# Side-chain substitutions in a minibinder against a methionyl-tRNA formyltransferase-like protein

The target is a methionyl-tRNA formyltransferase-like protein, or possibly one domain of it. The site considered here is formed mostly by helices and loops.

Target sequence: MEELTSILEQATAGVGSDYFYLNLDGGDPVYRERVYCYELYHQMRLRWPAQTPFYLNGEVDKARHPKMIELRDRFPKPDLLVHKPGYMAGNFAVIEVKCERASMAGIAKDLETLSFFVNEFGYQRAIYLIYGDAAMATLKQVQEVAQNMGDPGPIEYWAHVAPDTAAAPI

Starting minibinder, 84 residues: GLSPKERRKREANYQANFARAFFRRELRRAMKKAGIGPNHPAVRKSVRFFLQLIKEALADAADDADADTDVSDDDVDAFVNNEL

Predicted structure:
């Protein structure tokens, strides 16, 4: 789906400051990743082509059958998926979103999720989107963690450094 | 398009493939940390438990109350030898 890059650029440009930041009196920026992710999903849906077999889904539970409940809570649940539901050949993109204040443990977990989807479950694209004023600095740390983990596979790193501007791959 | 029953069966197969890929990776990681091979009794017990869950889920999705969902030693051997 060649449109995904353009959709992601345009959709991130549509994320306004009220969804990029939690507005507090003074002090450092505060982030709420769920708020950002819901708005990003909305902005992507507004731009989603009407004539594509691919669906955009957030926080999808890949195993919903009652007999798999014990394993279900351990399954990785990426923030956004681009896929053709029920088809292995339709595994197009997995997207993890993190604010710039991510912990090293959270970064490692996200990288393992992206690696699983692209290396083990046949997703074509893995995108790690970091947002926040210092997203570029955080992404340098993310790439170091990825290198130290060995080879997590082909991951695209995207920075979204300000509201109302497009994110870009680094 | 697909009937509702055919759609449920295809969805269950997709979910089973996902769960299998995840289980295989996590089991390999656990084996490496513990320094044990694929034929270790603990590994085989985990595989049997997992295969039982998958067989039951697929039988339920197919609406087949008569399906044999028992996991044989041959089923476990196949997973251990071909996927681990």
């Amino acid at each position: 789906m060649e449109e995904l890059t353009s959709i992601l650029e345009q959709a991130t440009a549509g994320v306004g400051s009220d969804y990029f930041y939690l507005n507090l009196d003074g002090g450092d920026p505060v982030y709420r990743e769920r708020v950002y992710c819901y708005e990003l999903y909305h902005q992507m849906r507004l731009r989603w082509p009407a004539q594509t077999p691919f669906y955009l889904n957030g926080e999808v539970d890949k195993a919903r059958h009652p007999k798999m409940i014990e394993l279900r809570d351990r399954f990785p649940k990426p923030d956004l998926l681009v896929h053709k539901p029920g088809y292995m050949a339709g595994n197009f993109a997995v997207i993890e979103v993190k604010c710039e204040r991510a912990s090293m443990a959270g970064i490692a977990k996200d990288l393992e999720t992206l690696s699983f989807f692209v290396n083990e479950f046949g997703y074509q694209r893995a995108i790690y989107l970091i947002y926040g004023d210092a997203a570029m600095a955080t992404l340098k740390q993310v790439q170091e963690v990825a290198q130290n983990m060995g080879d997590p596979g082909p991951i695209e790193y995207w920075a979204h450094v300000a509201p109302d501007t497009a994110a870009a791959p680094i | 398009g697909l009937s509702p029953k055919e759609r449920r069966k295809r969805e269950a197969n997709y979910q089973a493939n996902f769960a299998r890929a995840f289980f295989r990776r996590e089991l390999r990681r656990a084996m490496k940390k513990a320094g044990i091979g694929p034929n270790h009794p603990a590994v085989r017990k985990s595989v049997r438990f997992f295969l039982q869950l998958i067989k039951e889920a697929l039988a339920d999705a197919a609406d087949d109350a008569d399906a044999d969902t028992d996991v044989s030693d041959d089923d476990v051997d196949a997973f251990v030898n071909n996927e681990l």

All structures and binding outcomes here are inferred by computation, not observed in experiments. Each step alters the binder and is compared with the current lead, the best design so far. Substitutions carry forward only when they produce a new lead.

## Step 1

Problem. What follows from changing Arg25 to Trp in the binder's first helix?

Solution. The variant is far superior by the score and becomes the current lead. The starting design cannot be placed reliably on the target, whereas Trp25 now rests against target Ser115, Phe116 and Glu120. A broad, rigid ring probably covers this patch better than a flexible, charged chain.

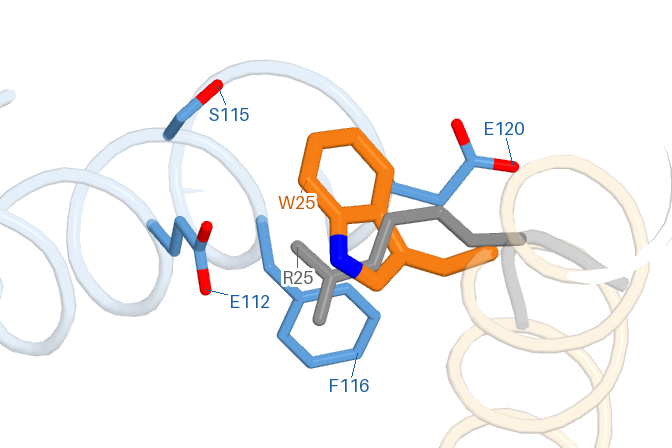
Arg25 to Trp, with the old side chain gray, the new one orange, and target Glu112, Ser115, Phe116 and Glu120 blue. Here and below, any dashes link polar atoms that lie close in one sampled model; only those that persist from model to model count as bonds in the text.

## Step 2

Problem. How does Ala57 to Tyr, in the second helix, fare?

Solution. Predicted affinity is essentially unchanged, so the lead stands. Tyrosine keeps alanine's contact with target His65 and adds Met68. Elsewhere, contacts form with target Val60 and disappear at Lys62, so gains and losses may cancel.

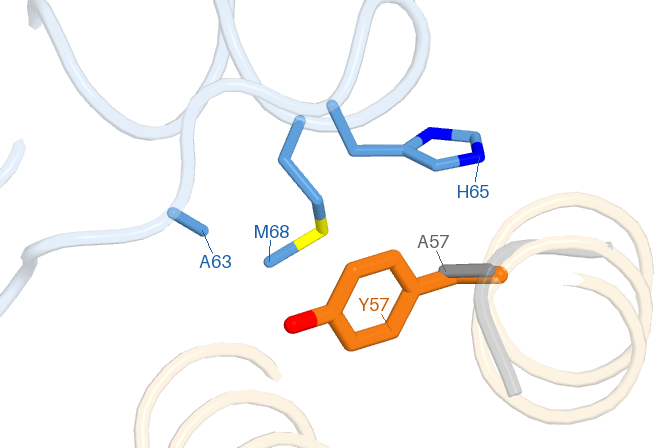
Ala57 to Tyr beside target Ala63, His65 and Met68.

## Step 3

Problem. What do Ala21 to Val, Phe22 to Glu and Arg29 to Ser do together in the first helix?

Solution. Predicted affinity decreases sharply, and the model finds no dependable binding arrangement. In the lead, binder Ala21 touches target Phe116, binder Phe22 lies against target Arg74, Phe75, Pro76 and Phe116, and binder Arg29 pairs with target Glu112. Putting a carboxylate among those rings is plausibly costly, but the three effects cannot be separated.

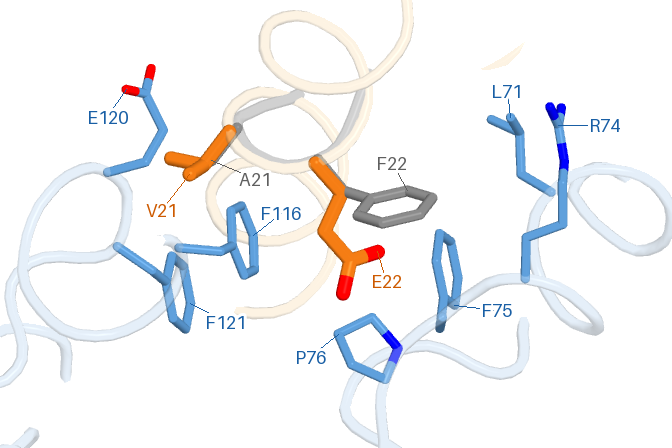
Phe22 to Glu and Ala21 to Val, overlaid on the lead's pose near target Phe75, Pro76 and Phe116.

## Step 4

Problem. The second helix receives Phe49 to Lys, Ala57 to Tyr and Asp60 to Ala. What results?

Solution. This design is predicted to bind more tightly and takes the lead. Tyr57 extends from target His65 to Ala63 and Met68, while binder position 60 still meets target His65. Phe49 only grazes target Glu70, and its replacement has no lasting partner. Since Tyr57 alone is neutral, the gain seems to require at least one of its companions.

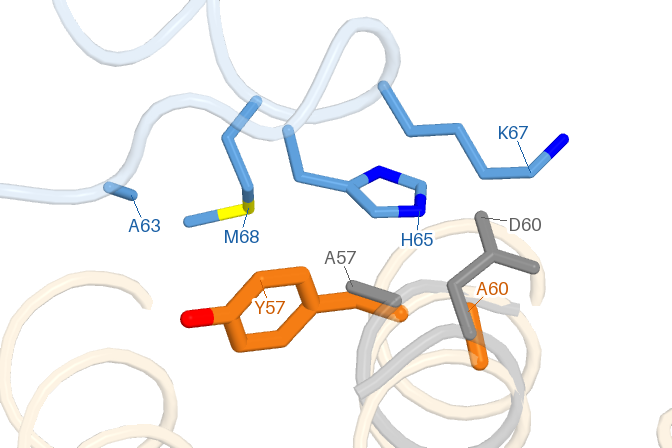
Ala57 to Tyr and Asp60 to Ala near target Ala63, His65, Lys67 and Met68.

## Step 5

Problem. How do Ala19 to Gly and Ala21 to Met in the first helix combine with Glu56 to Thr in the second?

Solution. The combination is far inferior by the score. Gly19 retains just one of alanine's faint contacts, target Phe75. Position 21 trades target Phe116 for Met88 and Phe121, and Thr56 touches target Lys67 without glutamate's salt bridge. A helix loosened by glycine, crowding by methionine or the missing charge could each contribute.

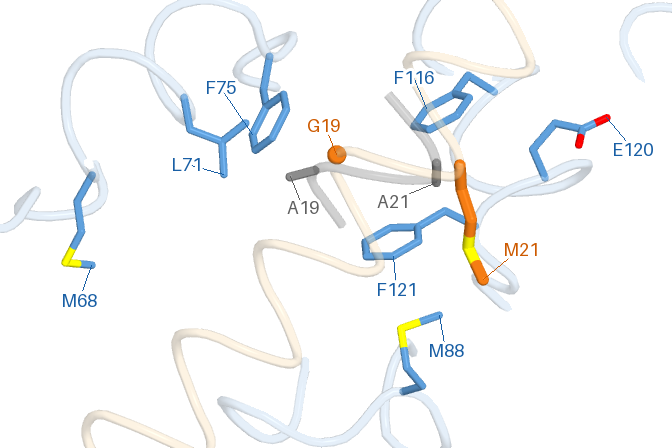
Ala21 to Met and Ala19 to Gly with target Phe75, Met88, Phe116 and Phe121.

## Step 6

Problem. What is the effect of Phe50 to Val in the second helix?

Solution. The variant is about level with the lead and is not kept. The shorter valine no longer reaches target Leu71, but binder Leu53 picks up that contact, which may compensate. Binder Glu26 also loses its salt bridge to target Arg74, with no evident net cost.

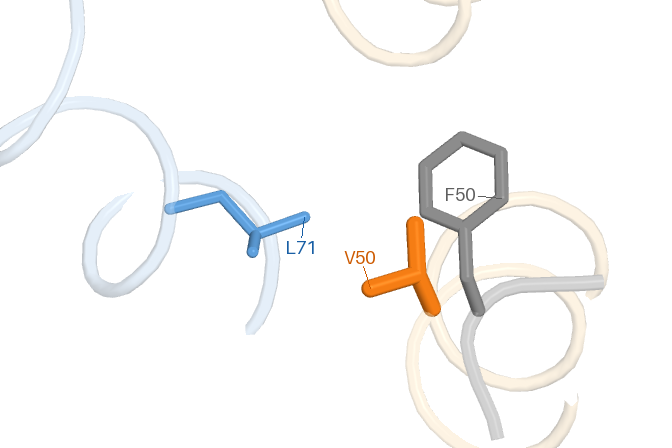
Phe50 to Val beside target Leu71.

## Step 7

Problem. What happens with Tyr14 to Asn in the first helix?

Solution. The design is predicted to bind much more weakly. Tyrosine lies against target Gly86, Tyr87, Met88 and Phe121 and hydrogen-bonds to Asn91. Asparagine offers only a hydrogen bond to the backbone of target Gly86. A small polar group apparently cannot replace the ring's extensive packing.

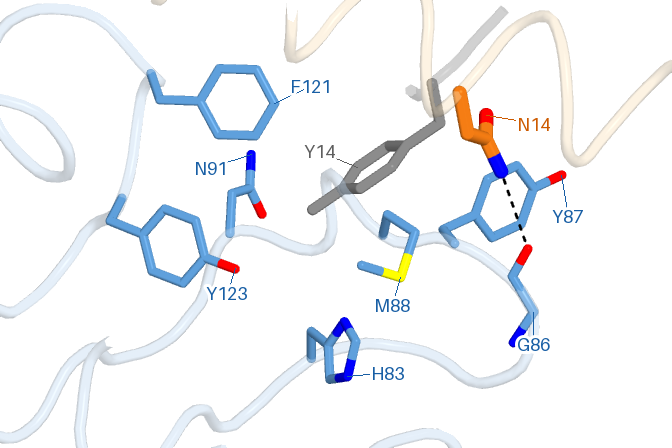
Tyr14 to Asn among target Gly86, Tyr87, Met88, Asn91 and Phe121.

## Step 8

Problem. What comes of Trp25 to Val and Arg28 to Tyr in the first helix, plus Glu56 to Tyr in the second?

Solution. Predicted affinity decreases greatly, and the binder's placement becomes uncertain. The substitutions remove the ring covering target Phe116 and Glu120, along with two salt bridges: binder Arg28 with target Glu120, and binder Glu56 with target Lys67. Any of these losses could matter.

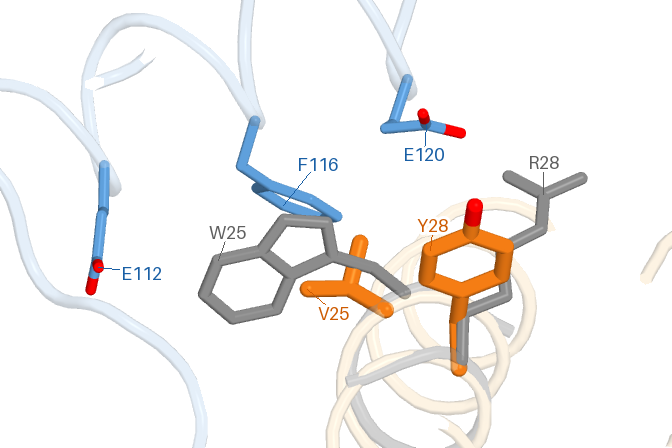
Trp25 to Val and Arg28 to Tyr, overlaid on the lead's pose near target Glu112, Phe116 and Glu120.

## Step 9

Problem. How does Phe22 to Arg, alone in the first helix, compare?

Solution. By the score, it is far inferior. Arginine still reaches target Phe75, Pro76 and Phe116 but loses Leu71 and Arg74. This largely nonpolar patch probably suits a flat, uncharged ring, and the target's Arg74 may repel the new charge.

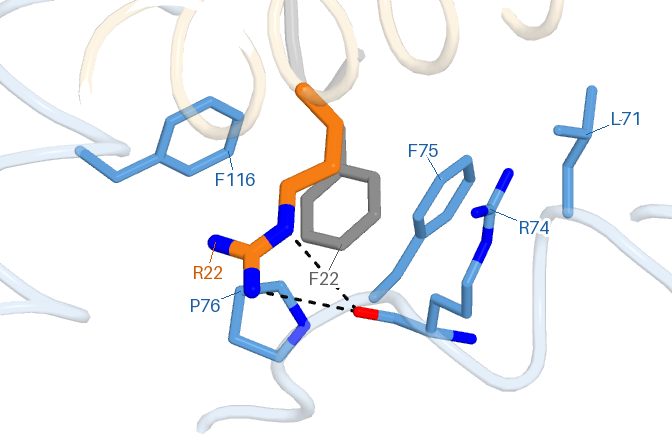
Phe22 to Arg with target Leu71, Arg74, Phe75, Pro76 and Phe116.

## Step 10

Problem. Leu2 to Ile in the opening loop joins Glu26 to Arg and Ile54 to Leu, one in each interface helix. What is the outcome?

Solution. Predicted affinity decreases. Position 26 exchanges a salt bridge with target Arg74 for a glancing contact with Asp73. Positions 2 and 54 only brush the target, before and after. The charge reversal is a reasonable suspect, though it is not isolated and contacts with target Val60 and Asp61 also disappear.

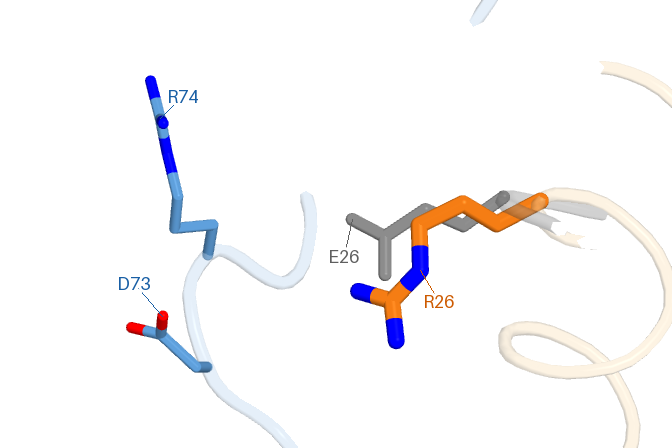
Glu26 to Arg near target Asp73 and Arg74.

## Step 11

Problem. What do Arg7 to Glu and Ala12 to Asp in the first helix do alongside Leu53 to Ile in the second?

Solution. Predicted binding hardly changes, and the lead is retained. Position 7 stays free of the target, Asp12 gains a salt bridge with target Arg64, and position 53 keeps target Lys67 while swapping Met68 for Leu71. The contacts do not explain why the added charge pair brings no net benefit.

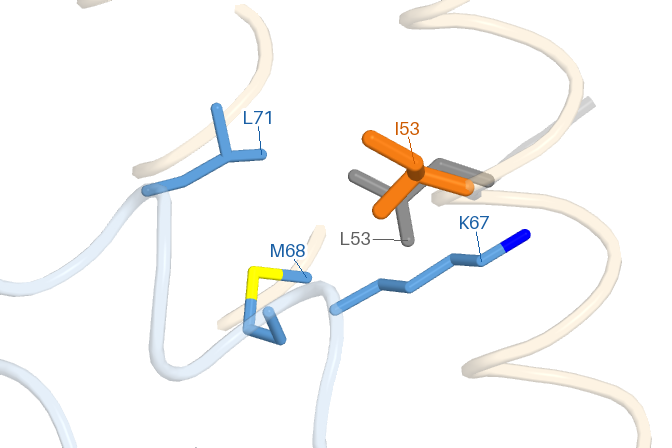
Leu53 to Ile beside target Lys67, Met68 and Leu71.

## Step 12

Problem. How does the design respond to Gln52 to Lys in the second helix?

Solution. It is comparable by the score, leaving the lead in place. Neither side chain makes a persistent target contact, which probably explains the tolerance for added charge.

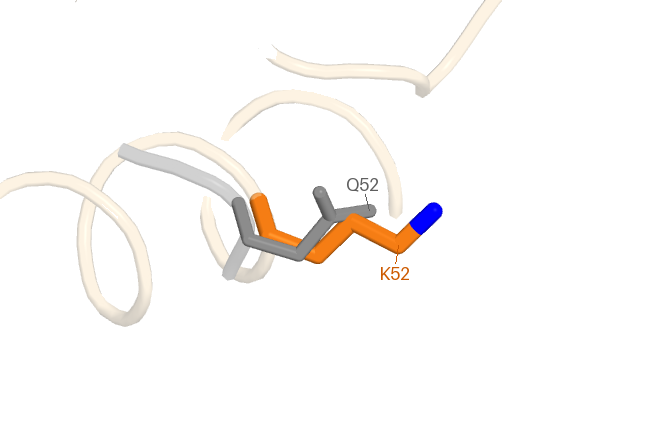
Gln52 to Lys, with no target residue near enough to draw.

## Step 13

Problem. What does Tyr57 to Leu do in the second helix?

Solution. Predicted affinity holds roughly steady, and Tyr57 stays. Leucine keeps target His65 but gives up Ala63 and Met68. As in step 2, the ring's extra reach seems to add little by itself.

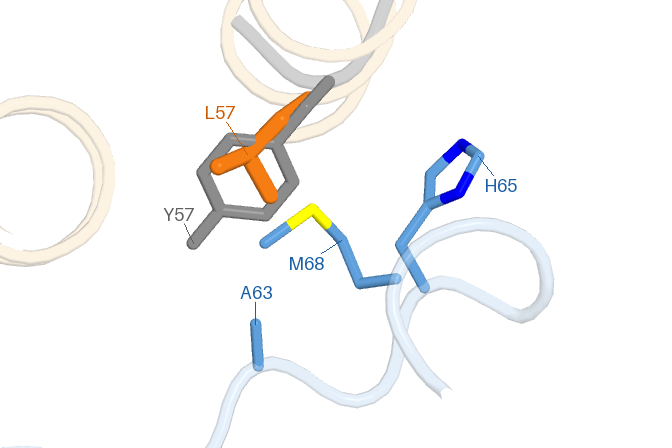
Tyr57 to Leu near target Ala63, His65 and Met68.

## Step 14

Problem. What follows from Glu26 to Asp in the first helix?

Solution. The two designs are predicted to bind about equally, so Glu26 remains. Aspartate is one methylene shorter, yet it carries the same charge and still pairs with target Arg74.

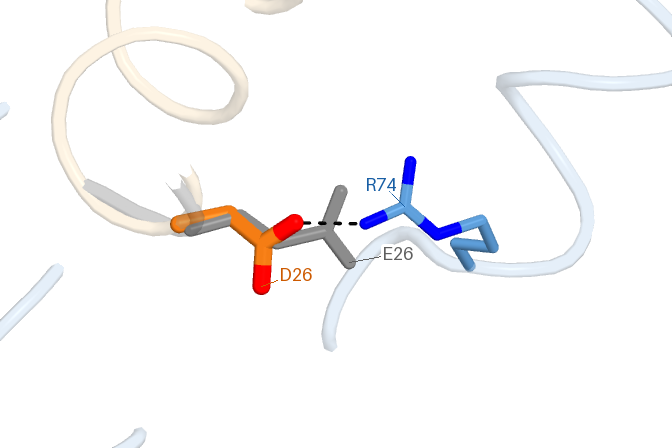
Glu26 to Asp beside target Arg74.

## Step 15

Problem. Arg29 to Lys in the first helix accompanies Phe50 to Val and Leu53 to Ile in the second. How do they fare?

Solution. Predicted affinity increases, and all three enter the current lead. Lys29 preserves the salt bridge with target Glu112 and adds packing against it. Position 50 lets go of target Leu71, while Ile53 moves onto it from target Met68. Binder Trp25 gains a hydrogen bond to target Glu112 and contact with Ser115, although binder Glu26 leaves target Arg74 and sits near the like-charged Glu112.

Val50 and Ile53 each appear in earlier neutral variants, but Lys29 is never tested alone, so the credit belongs to the combination.

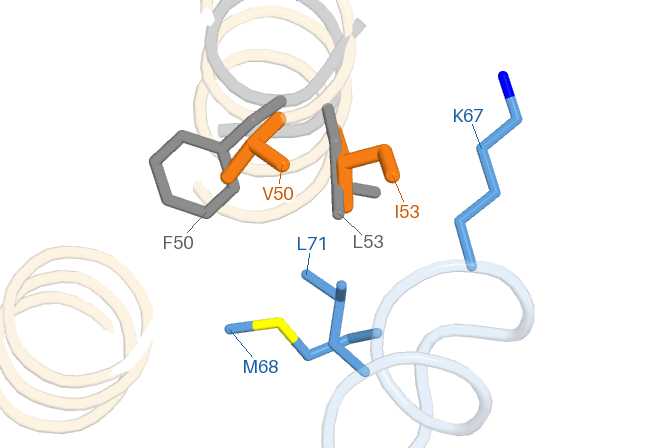
Leu53 to Ile and Phe50 to Val near target Lys67, Met68 and Leu71.

## Step 16

Problem. What results from Tyr14 to Thr and Phe18 to Tyr in the first helix, with Ile53 to Met in the second?

Solution. The variant is predicted to bind far more weakly, with no trustworthy placement. In the lead, binder Tyr14 hydrogen-bonds to target Asn91 and Tyr123, and binder Ile53 meets target Lys67 and Leu71. Binder Phe18 nestles among target Val60, Phe75, Pro76, Phe116, Phe117 and Phe121. Step 7 suggests that losing Tyr14 could suffice, though a hydroxyl in the nonpolar surroundings of position 18 may also hurt.

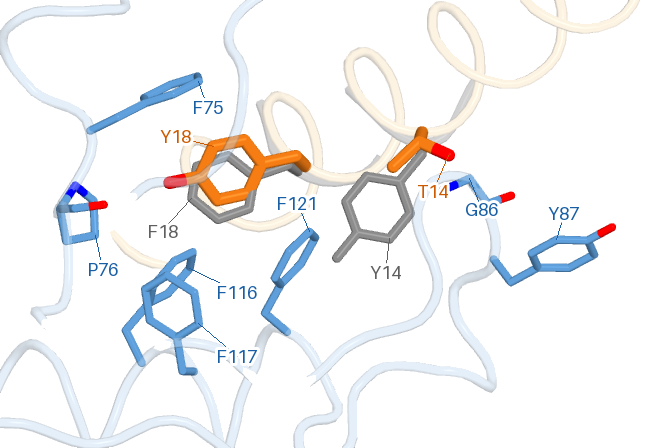
Phe18 to Tyr and Tyr14 to Thr with target Phe75, Tyr87, Phe116, Phe117 and Phe121.

## Step 17

Problem. What is the effect of Gln15 to Met in the first helix?

Solution. The result is about even by the score, so Gln15 is kept. Methionine cannot repeat glutamine's hydrogen bond to the backbone of target Val60, but it retains target Asp61 and adds Phe75. The new packing may offset the lost bond.

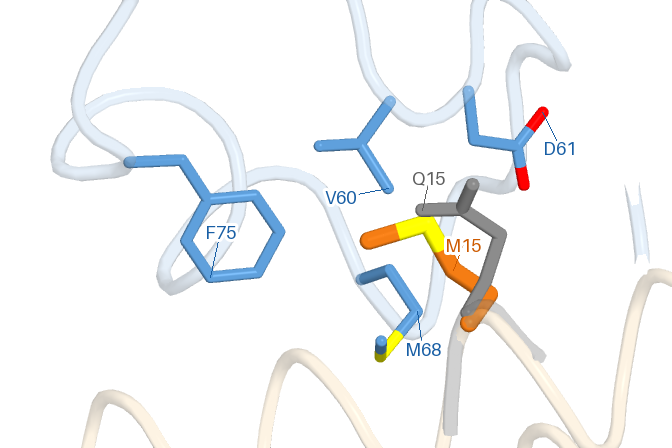
Gln15 to Met near target Val60, Asp61, Met68 and Phe75.

## The final design and what the target wants

The best design comes from step 15 and is far superior to the start by the score. It carries Arg25 to Trp, Arg29 to Lys, Phe49 to Lys, Phe50 to Val, Leu53 to Ile, Ala57 to Tyr and Asp60 to Ala, and its interface is modelled with confidence.

Final sequence: GLSPKERRKREANYQANFARAFFRWELRKAMKKAGIGPNHPAVRKSVRKVLQIIKEYLAAAADDADADTDVSDDDVDAFVNNEL

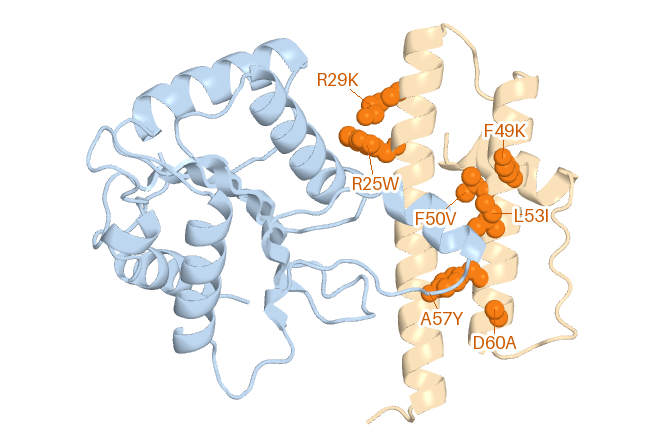
The final complex, with the target pale blue, the binder pale orange and side chains that differ from the start as orange spheres.

The predictions favor a stripe of aromatic side chains along the binder's first helix. Tyr14 combines loop packing with hydrogen bonds, Phe18 and Phe22 cover the nonpolar patch around target Phe75, Pro76 and Phe116, and binder Trp25 spans the target helix from Glu112 to Glu120. Single substitutions support positions 14, 22 and 25, while the case for Phe18 rests mainly on its contacts.

Around this stripe, the models favor complementary charges: binder Arg24 and Arg28 facing target Glu120, binder Lys29 facing target Glu112, and binder Glu56 facing target Lys67, though none is tested alone. The binder's second helix adds packing through Ile53 and Tyr57, and positions 15, 50, 52 and 57 tolerate the single substitutions tried.

Above all, the predictions argue against a small side chain at position 14 or a charged one at 22 or 25. With less certainty, they also disfavor removing the charges at 28, 29 and 56 or reversing the one at 26.